# Exploring an antibody interface on a YCII-related protein

The target was a YCII-related domain-containing protein, or possibly one domain of it, and the binder was an antibody Fv. Every structure and outcome here was computed, and none was measured.

Target sequence: MATFLVGLRRSGPEWDPSRPMEEQSDWSAHASFMDELVDAGFVVLGGPLADEHRVVHVVEAQSEEAVRATYARDPWSESHLLVDTIHPWTIRLDGRRRA

Starting design: VH: EVQLVESGGGLVQPGGSLRLSCAASGFTFSTYWMSWVRQAPGKGLEWVATISNLGSQTYYLDSVKGRFTISRDSSKNTLYLQMNSLRAEDTAVYYCAPEKLGYFAYWGQGTLVTVSS VL: DIQMTQSPSSLSASVGDRVTITCKASQNINAFLAWYQQKPGKAPKTLIYLASNLATGVPSRFSGSGSGTDFTLTISSLQPEDFATYFCLQSSKGLFTFGQGTKVEIK

Computed backbone of the complex, before any changes:
Amino acid sequence: MATFLVGLRRSGPEWDPSRPMEEQSDWSAHASFMDELVDAGFVVLGGPLADEHRVVHVVEAQSEEAVRATYARDPWSESHLLVDTIHPWTIRLDGRRRA
Amino acid sequence: EVQLVESGGGLVQPGGSLRLSCAASGFTFSTYWMSWVRQAPGKGLEWVATISNLGSQTYYLDSVKGRFTISRDSSKNTLYLQMNSLRAEDTAVYYCAPEKLGYFAYWGQGTLVTVSS
Amino acid sequence: DIQMTQSPSSLSASVGDRVTITCKASQNINAFLAWYQQKPGKAPKTLIYLASNLATGVPSRFSGSGSGTDFTLTISSLQPEDFATYFCLQSSKGLFTFGQGTKVEIK
Repeated sequence: MATFLVGLRRSGPEWDPSRPMEEQSDWSAHASFMDELVDAGFVVLGGPLADEHRVVHVVEAQSEEAVRATYARDPWSESHLLVDTIHPWTIRLDGRRRA
Repeated sequence: EVQLVESGGGLVQPGGSLRLSCAASGFTFSTYWMSWVRQAPGKGLEWVATISNLGSQTYYLDSVKGRFTISRDSSKNTLYLQMNSLRAEDTAVYYCAPEKLGYFAYWGQGTLVTVSS
Repeated sequence: DIQMTQSPSSLSASVGDRVTITCKASQNINAFLAWYQQKPGKAPKTLIYLASNLATGVPSRFSGSGSGTDFTLTISSLQPEDFATYFCLQSSKGLFTFGQGTKVEIK
């Protein structure tokens, strides 16, 4: 089990930059998929950067191959939200788990 | 209201071919990865093949690679399995199922394929 | 390849019994595990998804637990309609593997 820093971009052929995320085509299917990634313990943290174009996820998975295979299942994976980078990552500081 | 109706099963001799179809309704077909799962009489469940939502990626059980071809037609909301060079061990009920993360949420009733001399 | 070892292969139980079925994965699969119930001549029915989430319409006597490699399905008080075969399913890495099944029979 390893931690990965995953970079994604809202830039697929179906992404409409004039509409908010929740008004994009297939939003409900995508949102359900993302909620399930959190429920599976795969996505630990995730969200867009301030530019609203780039998205970052902290992911726990067995390998980079598992990360790519999982994101490939996103209804948006070829159309709206494309995986850009996957970096193995060591958490040295974790301020949210101090208790 | 989700409906999955498999068809095209039947009796075929070893070495023969069949094409299975699965008509889907009640969900947005074009957003789902689709799979075929089979069950030999009196046996457990076995995943057979998967196709991505846009059709760009396909995956197969090793024993069917080169013999079976999964495909889809989103304009008809239909999943296909072309089965060639059929063997006795391919005898099973074949189910069509859309994938959610981690499971098959809905299943059709299945179509029986019998491979026998 | 991820292999799933389901146990026991069969069990006999009485109405009201607590029943426990286990699945073990050959490698860590996070919580990418589902449980299915199947009655003769019928398609499988989803009981539990993502290890512990109860599917819509499934009675609360069913529960799932575990993560990583070891997973458990529990029926807290067995009912007459629960005599069936149960399967686990793993879905890590984009491929699916079913457990061998557990037949639950009336004692």

Residues are numbered sequentially along each chain, without an antibody numbering scheme.

In the starting model, heavy Leu101 in CDR-H3 lay against the target's helical Phe33, Glu36 and Leu37. Light Leu50 also met Glu36, while light Ala31 and Phe32 covered Ala40, with Phe32 reaching Phe42. Light Asn28 touched Met1, and light Asn30 hydrogen-bonded to the backbone of Glu60.

On another target helix, heavy Trp33 rested on Ala72 and Arg73, and light Lys93 on Ala66. CDR-H2 reached the following loop at Pro75 and Glu78, and heavy Thr31 touched Asp26. Each design below was compared with its parent sequence, the best found up to that point.

## 1. Heavy E99L and Y103N, light L50I

These mutations together were predicted to be very harmful. Heavy Glu99 and Tyr103 in CDR-H3 had grazed the target's Arg73 and Glu36, respectively, and light Leu50 had rested on Glu36. The variant could not be placed reliably on the target. Removing an acid near an arginine may have mattered, but no mutation could be blamed individually.

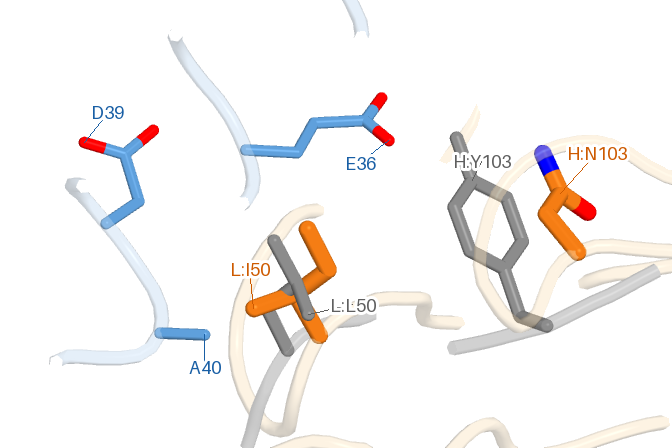
Light L50I and heavy Y103N near target Glu36, Asp39 and Ala40, with old side chains gray, new ones orange and target residues blue. The close-ups each come from a single predicted structure, whose polar contacts are dashed; the description keeps to bonds found in a majority of the models.

## 2. Light A31K

Light A31K was predicted to bind much more tightly, and it became the parent sequence. Like the alanine, this CDR-L1 lysine sat against the target's Ala40 and shared a backbone-to-backbone hydrogen bond with it. The unchanged contacts did not explain the gain. A positive charge may have suited the acidic surroundings, including target Asp39, although no salt bridge appeared.

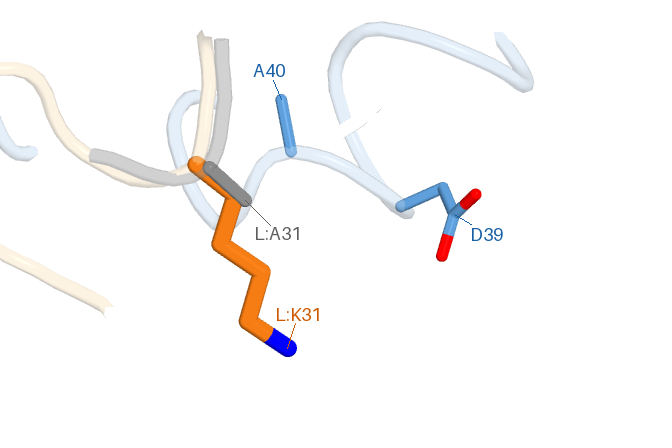
Light A31K beside target Asp39 and Ala40.

## 3. Light G94F

Light G94F came out far behind in the prediction. The backbone of Gly94 in CDR-L3 had hydrogen-bonded to the target's Arg73, which phenylalanine only brushed. The backbone of light Ser91 picked up a bond to Arg73, but heavy Glu99 lost its packing there, and light Lys93 lost its packing on Ala66. Glycine's small size and flexibility probably let this loop fit around the arginine.

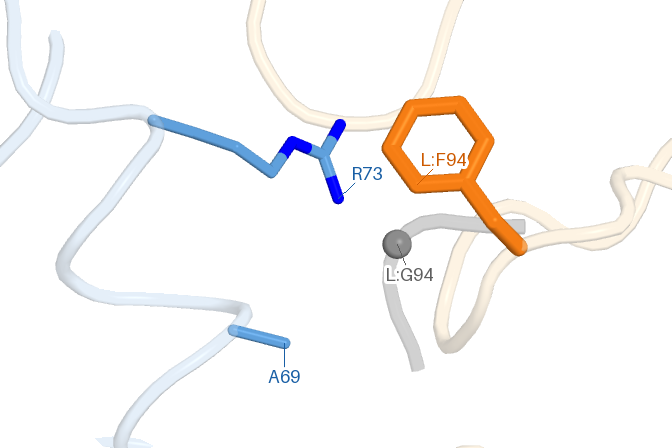
Light G94F with target Ala69 and Arg73.

## 4. Light L95I

Light L95I was predicted to be harmless but no improvement, so the parent sequence stayed. Leu95 in CDR-L3 had no lasting contact with the target, and isoleucine just reached Arg73. Heavy Thr31 also regained its contact with Asp26. A swap between similar hydrophobic residues at the margin apparently mattered little.

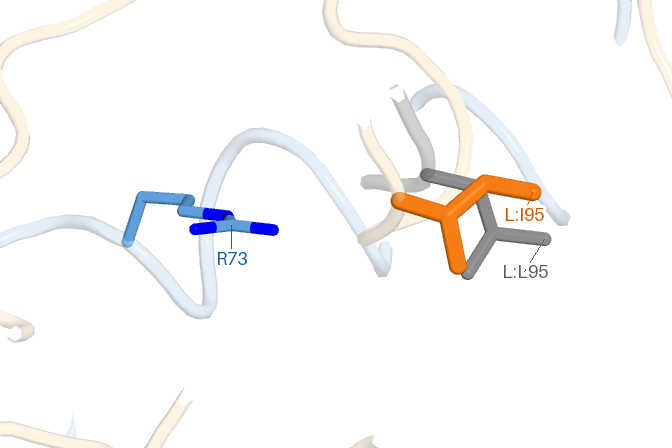
Light L95I near target Arg73.

## 5. Heavy S56Y

Heavy S56Y was predicted to bind more weakly. Ser56 in CDR-H2 had hydrogen-bonded to the target's Glu78, whereas tyrosine merely leaned against it. An aromatic ring was probably a poor substitute for a short hydroxyl group beside a carboxylate.

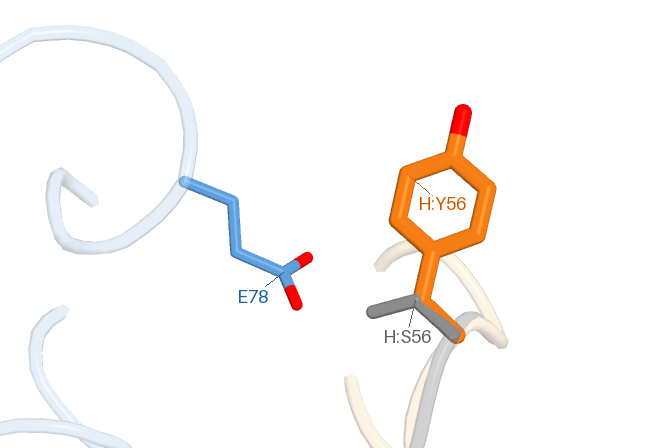
Heavy S56Y beside target Glu78.

## 6. Heavy N53D, light S92D and G94R

This combination was far inferior by the score. In the parent sequence, heavy Asn53 and light Ser92 only skimmed the target's Pro75 and Ala66, respectively, while light Gly94 bonded to Arg73. No dependable binding arrangement emerged for the variant. Replacing the glycine with a large cation beside Arg73 was a plausible problem, though the new aspartates could also have contributed.

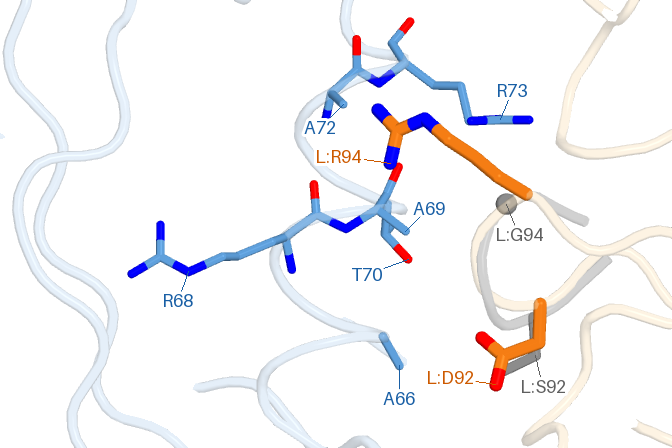
Light G94R and S92D, laid onto the parent's pose, beside target Ala66, Ala69 and Arg73.

## 7. Heavy L54F and S56F, light L50F

Introducing these phenylalanines was predicted to weaken binding greatly. Heavy Leu54 had packed against the target's Glu78, heavy Ser56 had hydrogen-bonded to it, and light Leu50 had covered Glu36. The new complex was too uncertain to assign contacts. Bulky nonpolar rings may have fitted these acidic sites badly, but their effects could not be separated.

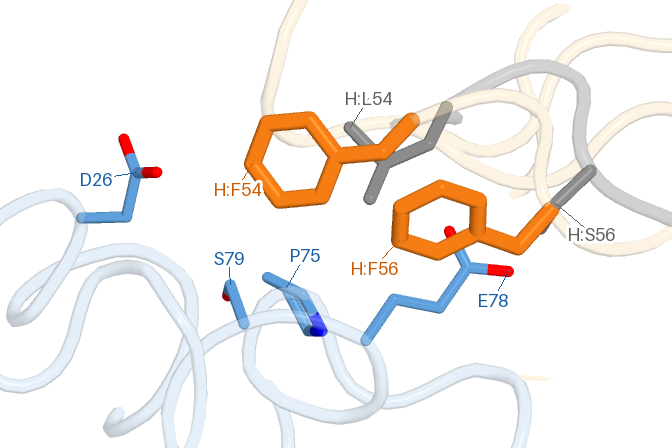
Heavy L54F and S56F near target Asp26, Pro75 and Glu78.

## 8. Heavy W33A and L101H, light S92K

This design fell far behind in the prediction. Heavy Trp33 had covered the target's Ala72 and Arg73, heavy Leu101 had met Phe33, Glu36 and Leu37, and light Ser92 had grazed Ala66. The model found no trustworthy placement. Deleting the indole ring and making the leucine position polar may have undermined packing on both helices at once.

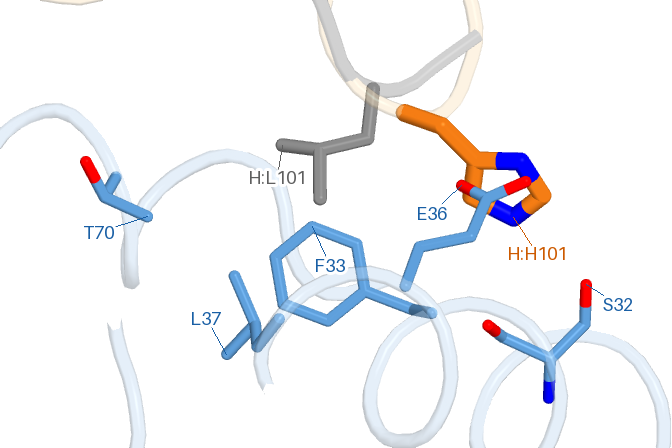
Heavy L101H, laid onto the parent's pose, near target Phe33, Glu36 and Leu37.

## 9. Heavy L101Y, light F32L and G94L

Together, these mutations were predicted to be strongly harmful, and the variant's position on the target was unresolved. They altered heavy Leu101 on the Phe33–Leu37 patch, light Phe32 on Ala40 and Phe42, and light Gly94 at Arg73. The replacements all offered nonpolar surface, so shape may have mattered more than hydrophobicity. Losing the glycine might also have been enough, as in design 3.

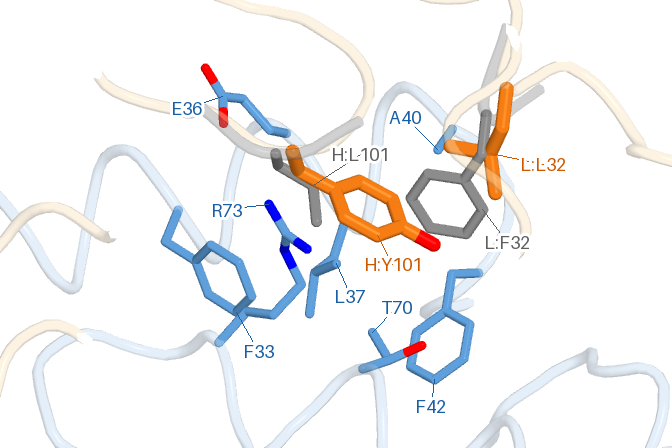
Heavy L101Y and light F32L with target Phe33, Leu37, Ala40 and Phe42.

## 10. Heavy S56G

Heavy S56G was inferior by the score. Glycine gave up the serine's hydrogen bond to the target's Glu78 and made no stable contact. Heavy Thr31 gained packing on Asp26, while heavy Glu99 lost it on Arg73. Since both enlarging and removing this side chain cost the bond and ranked lower, the hydroxyl seemed useful.

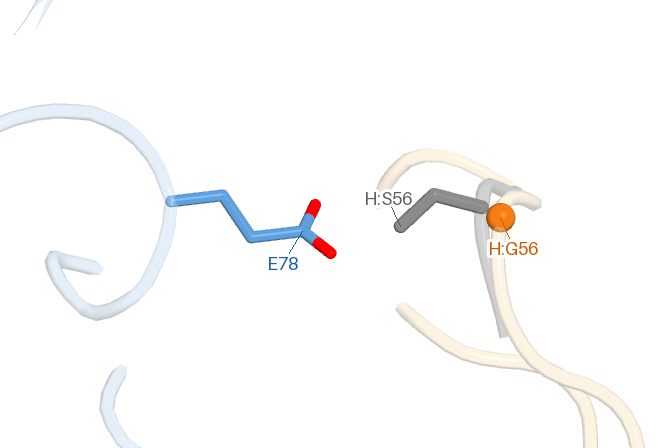
Heavy S56G near target Glu78.

## 11. Light K93D

Light K93D came out ahead in the prediction and was carried forward alongside light A31K. Lys93 in CDR-L3 had formed a salt bridge with the target's Glu65 and rested on Ala66. Aspartate only lightly touched Ala66 and Ala69, but the backbone of light Asn28 and light Ser92 each gained a hydrogen bond to Gln62. The shorter side chain may have let the light loops settle toward Gln62, outweighing the lost salt bridge.

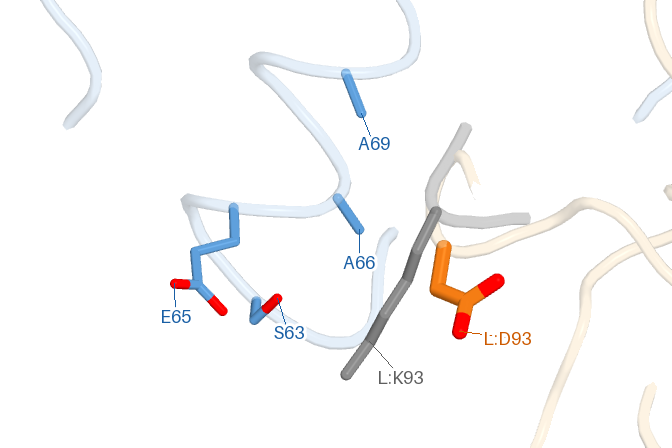
Light K93D near target Glu65, Ala66 and Ala69.

## 12. Light Q27S, L50H and N53L

This variant was predicted to bind far more weakly. Light position 27 lost its faint contact with the target's Gln62. In CDR-L2, His50 extended the leucine's contact from Glu36 to Asp39 and Ala40, while Leu53 replaced a hydrogen bond to Asp39 with packing.

Heavy Lys100 gained a salt bridge to Glu36, the backbone of heavy Leu101 bonded to that same residue, and light Asn30 touched Met1. These additions did not rescue the design. Putting leucine against a carboxylate was one possible cost among the mutations.

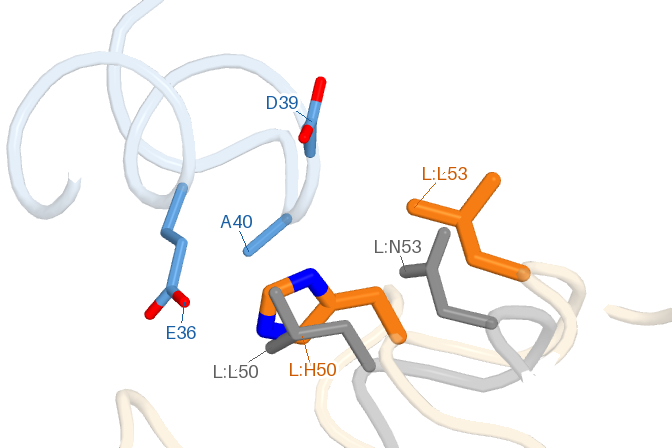
Light L50H and N53L facing target Glu36, Asp39 and Ala40.

## 13. Heavy L54G

Heavy L54G left the score essentially level and was not kept. Leu54 in CDR-H2 had lain against the target's Glu78, and glycine made no persistent contact. This packing between a hydrocarbon side chain and a charged loop residue apparently contributed little.

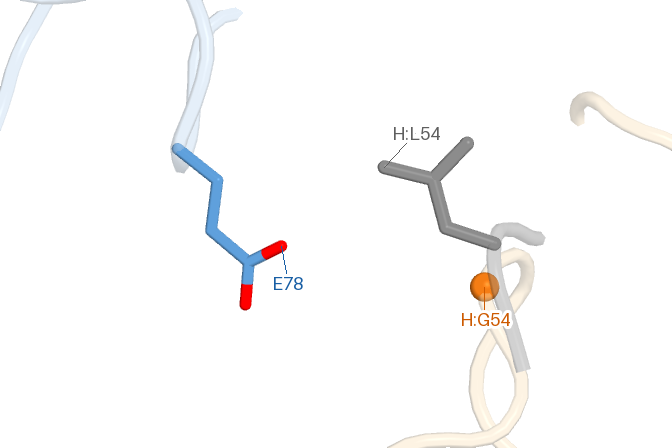
Heavy L54G near target Glu78.

## 14. Heavy W33F and S56N, light N30R

These mutations were predicted to do substantial harm. Heavy Phe33 still covered the target's Ala72 and Arg73, and heavy Asn56 still hydrogen-bonded to Glu78. Light Arg30 kept the asparagine's bond to the Gly41 backbone, traded the one to the Glu60 backbone for a salt bridge, and packed against Met1 and Glu60.

Heavy Tyr59 also reached Ala69, and light Ile2 and Asp93 reached Gln62. The contacts offered no clear explanation for so large a drop, though the smaller ring or the lost backbone bond may have contributed.

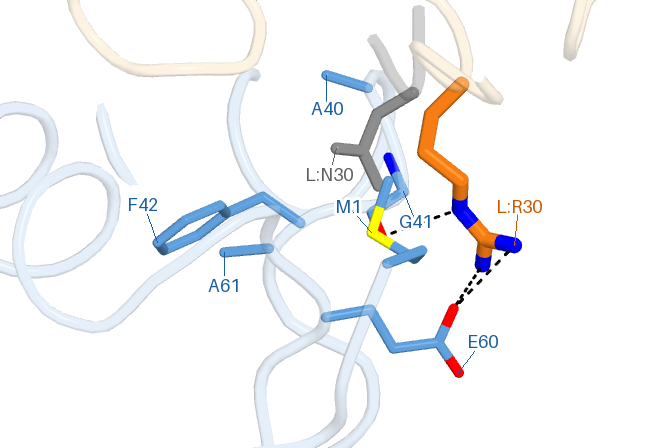
Light N30R among target Met1, Gly41 and Glu60.

## 15. Light N53Y

Light N53Y was much inferior by the score. Tyrosine kept a hydrogen bond to the target's Asp39 and added packing against it, while light Gln27 gained packing on Gln62. The contacts did not account for the decline. Considered with the leucine in design 12, it suggested that this site preferred a compact polar residue, and that a hydrogen bond alone was insufficient.

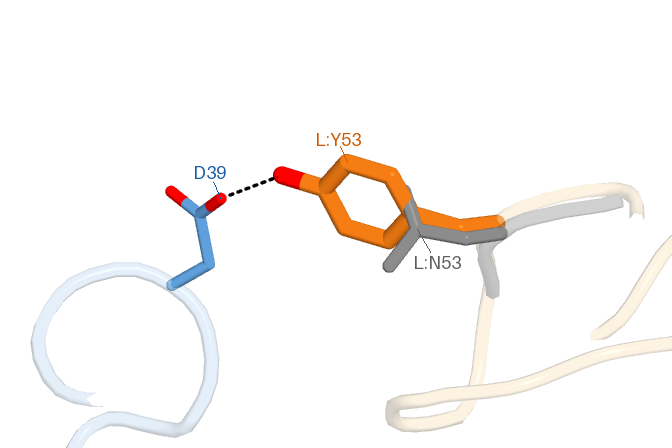
Light N53Y beside target Asp39.

## 16. Heavy N53R, light N28Y and L95I

This combination was predicted to bind more tightly and became the parent sequence. Heavy Asn53 by now had no steady contact, but arginine hydrogen-bonded to the backbone of the target's Arg73 and Asp74. Its long side chain could reach the end of the helix, where exposed carbonyls often accept such bonds.

Light Tyr28 kept the contact with Met1 and added Ala61, giving up the backbone bond to Gln62. Light position 95 stayed off the interface. Because L95I alone had been neutral, the arginine and tyrosine were the likelier contributors, but neither was tested separately.

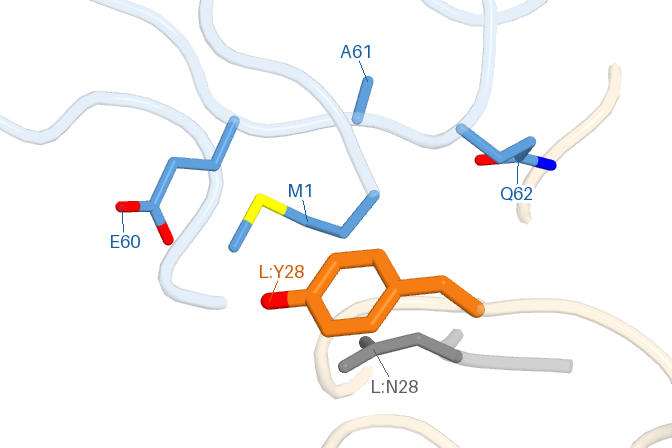
Light N28Y with target Met1, Glu60, Ala61 and Gln62.

## The best design

Design 16 was best overall, carrying heavy N53R and light N28Y, A31K, K93D and L95I. It came out far ahead of the start in the prediction, with a confidently modelled interface.

Final design: VH: EVQLVESGGGLVQPGGSLRLSCAASGFTFSTYWMSWVRQAPGKGLEWVATISRLGSQTYYLDSVKGRFTISRDSSKNTLYLQMNSLRAEDTAVYYCAPEKLGYFAYWGQGTLVTVSS VL: DIQMTQSPSSLSASVGDRVTITCKASQYINKFLAWYQQKPGKAPKTLIYLASNLATGVPSRFSGSGSGTDFTLTISSLQPEDFATYFCLQSSDGIFTFGQGTKVEIK

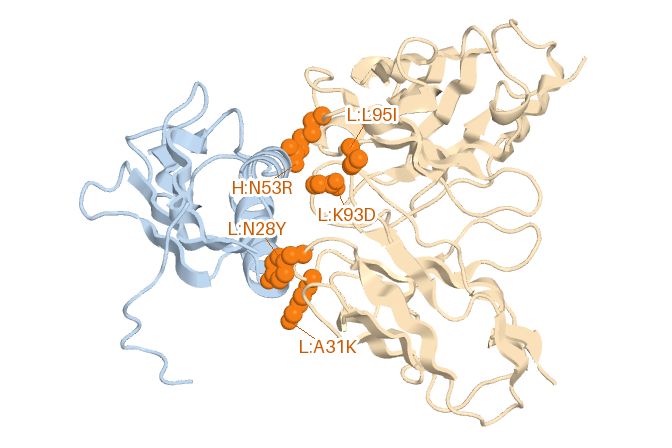
The final complex, with the target pale blue, the binder pale orange and side chains that differ from the start as orange spheres.

## What this target wants from a binder

The predictions favored hydrophobic packing from heavy Leu101 and light Phe32 on the target's Phe33, Leu37, Ala40 and Phe42. They also favored surrounding Arg73 with the ring of heavy Trp33, a salt bridge from heavy Glu99 and the backbone of light Gly94. Of these positions, only the glycine was tested alone.

Along the acidic edge, they favored lysine at light 31 and compact asparagines at light 53, for Asp39, and light 30, for the Gly41 and Glu60 backbone. Aspartate at light 93 accompanied a bond from light Ser92 to Gln62. Heavy Arg53 and light Tyr28 were supported as part of a combination. Serine was preferred at heavy 56, although its Glu78 bond was not among the final model's main contacts.

The predictions argued against bulk at light 94, tyrosine at light 53 or heavy 56, and reshaping several packing residues at once. Heavy 54 tolerated glycine and light 95 tolerated isoleucine, while extra contacts or salt bridges were no guarantee of tighter predicted binding.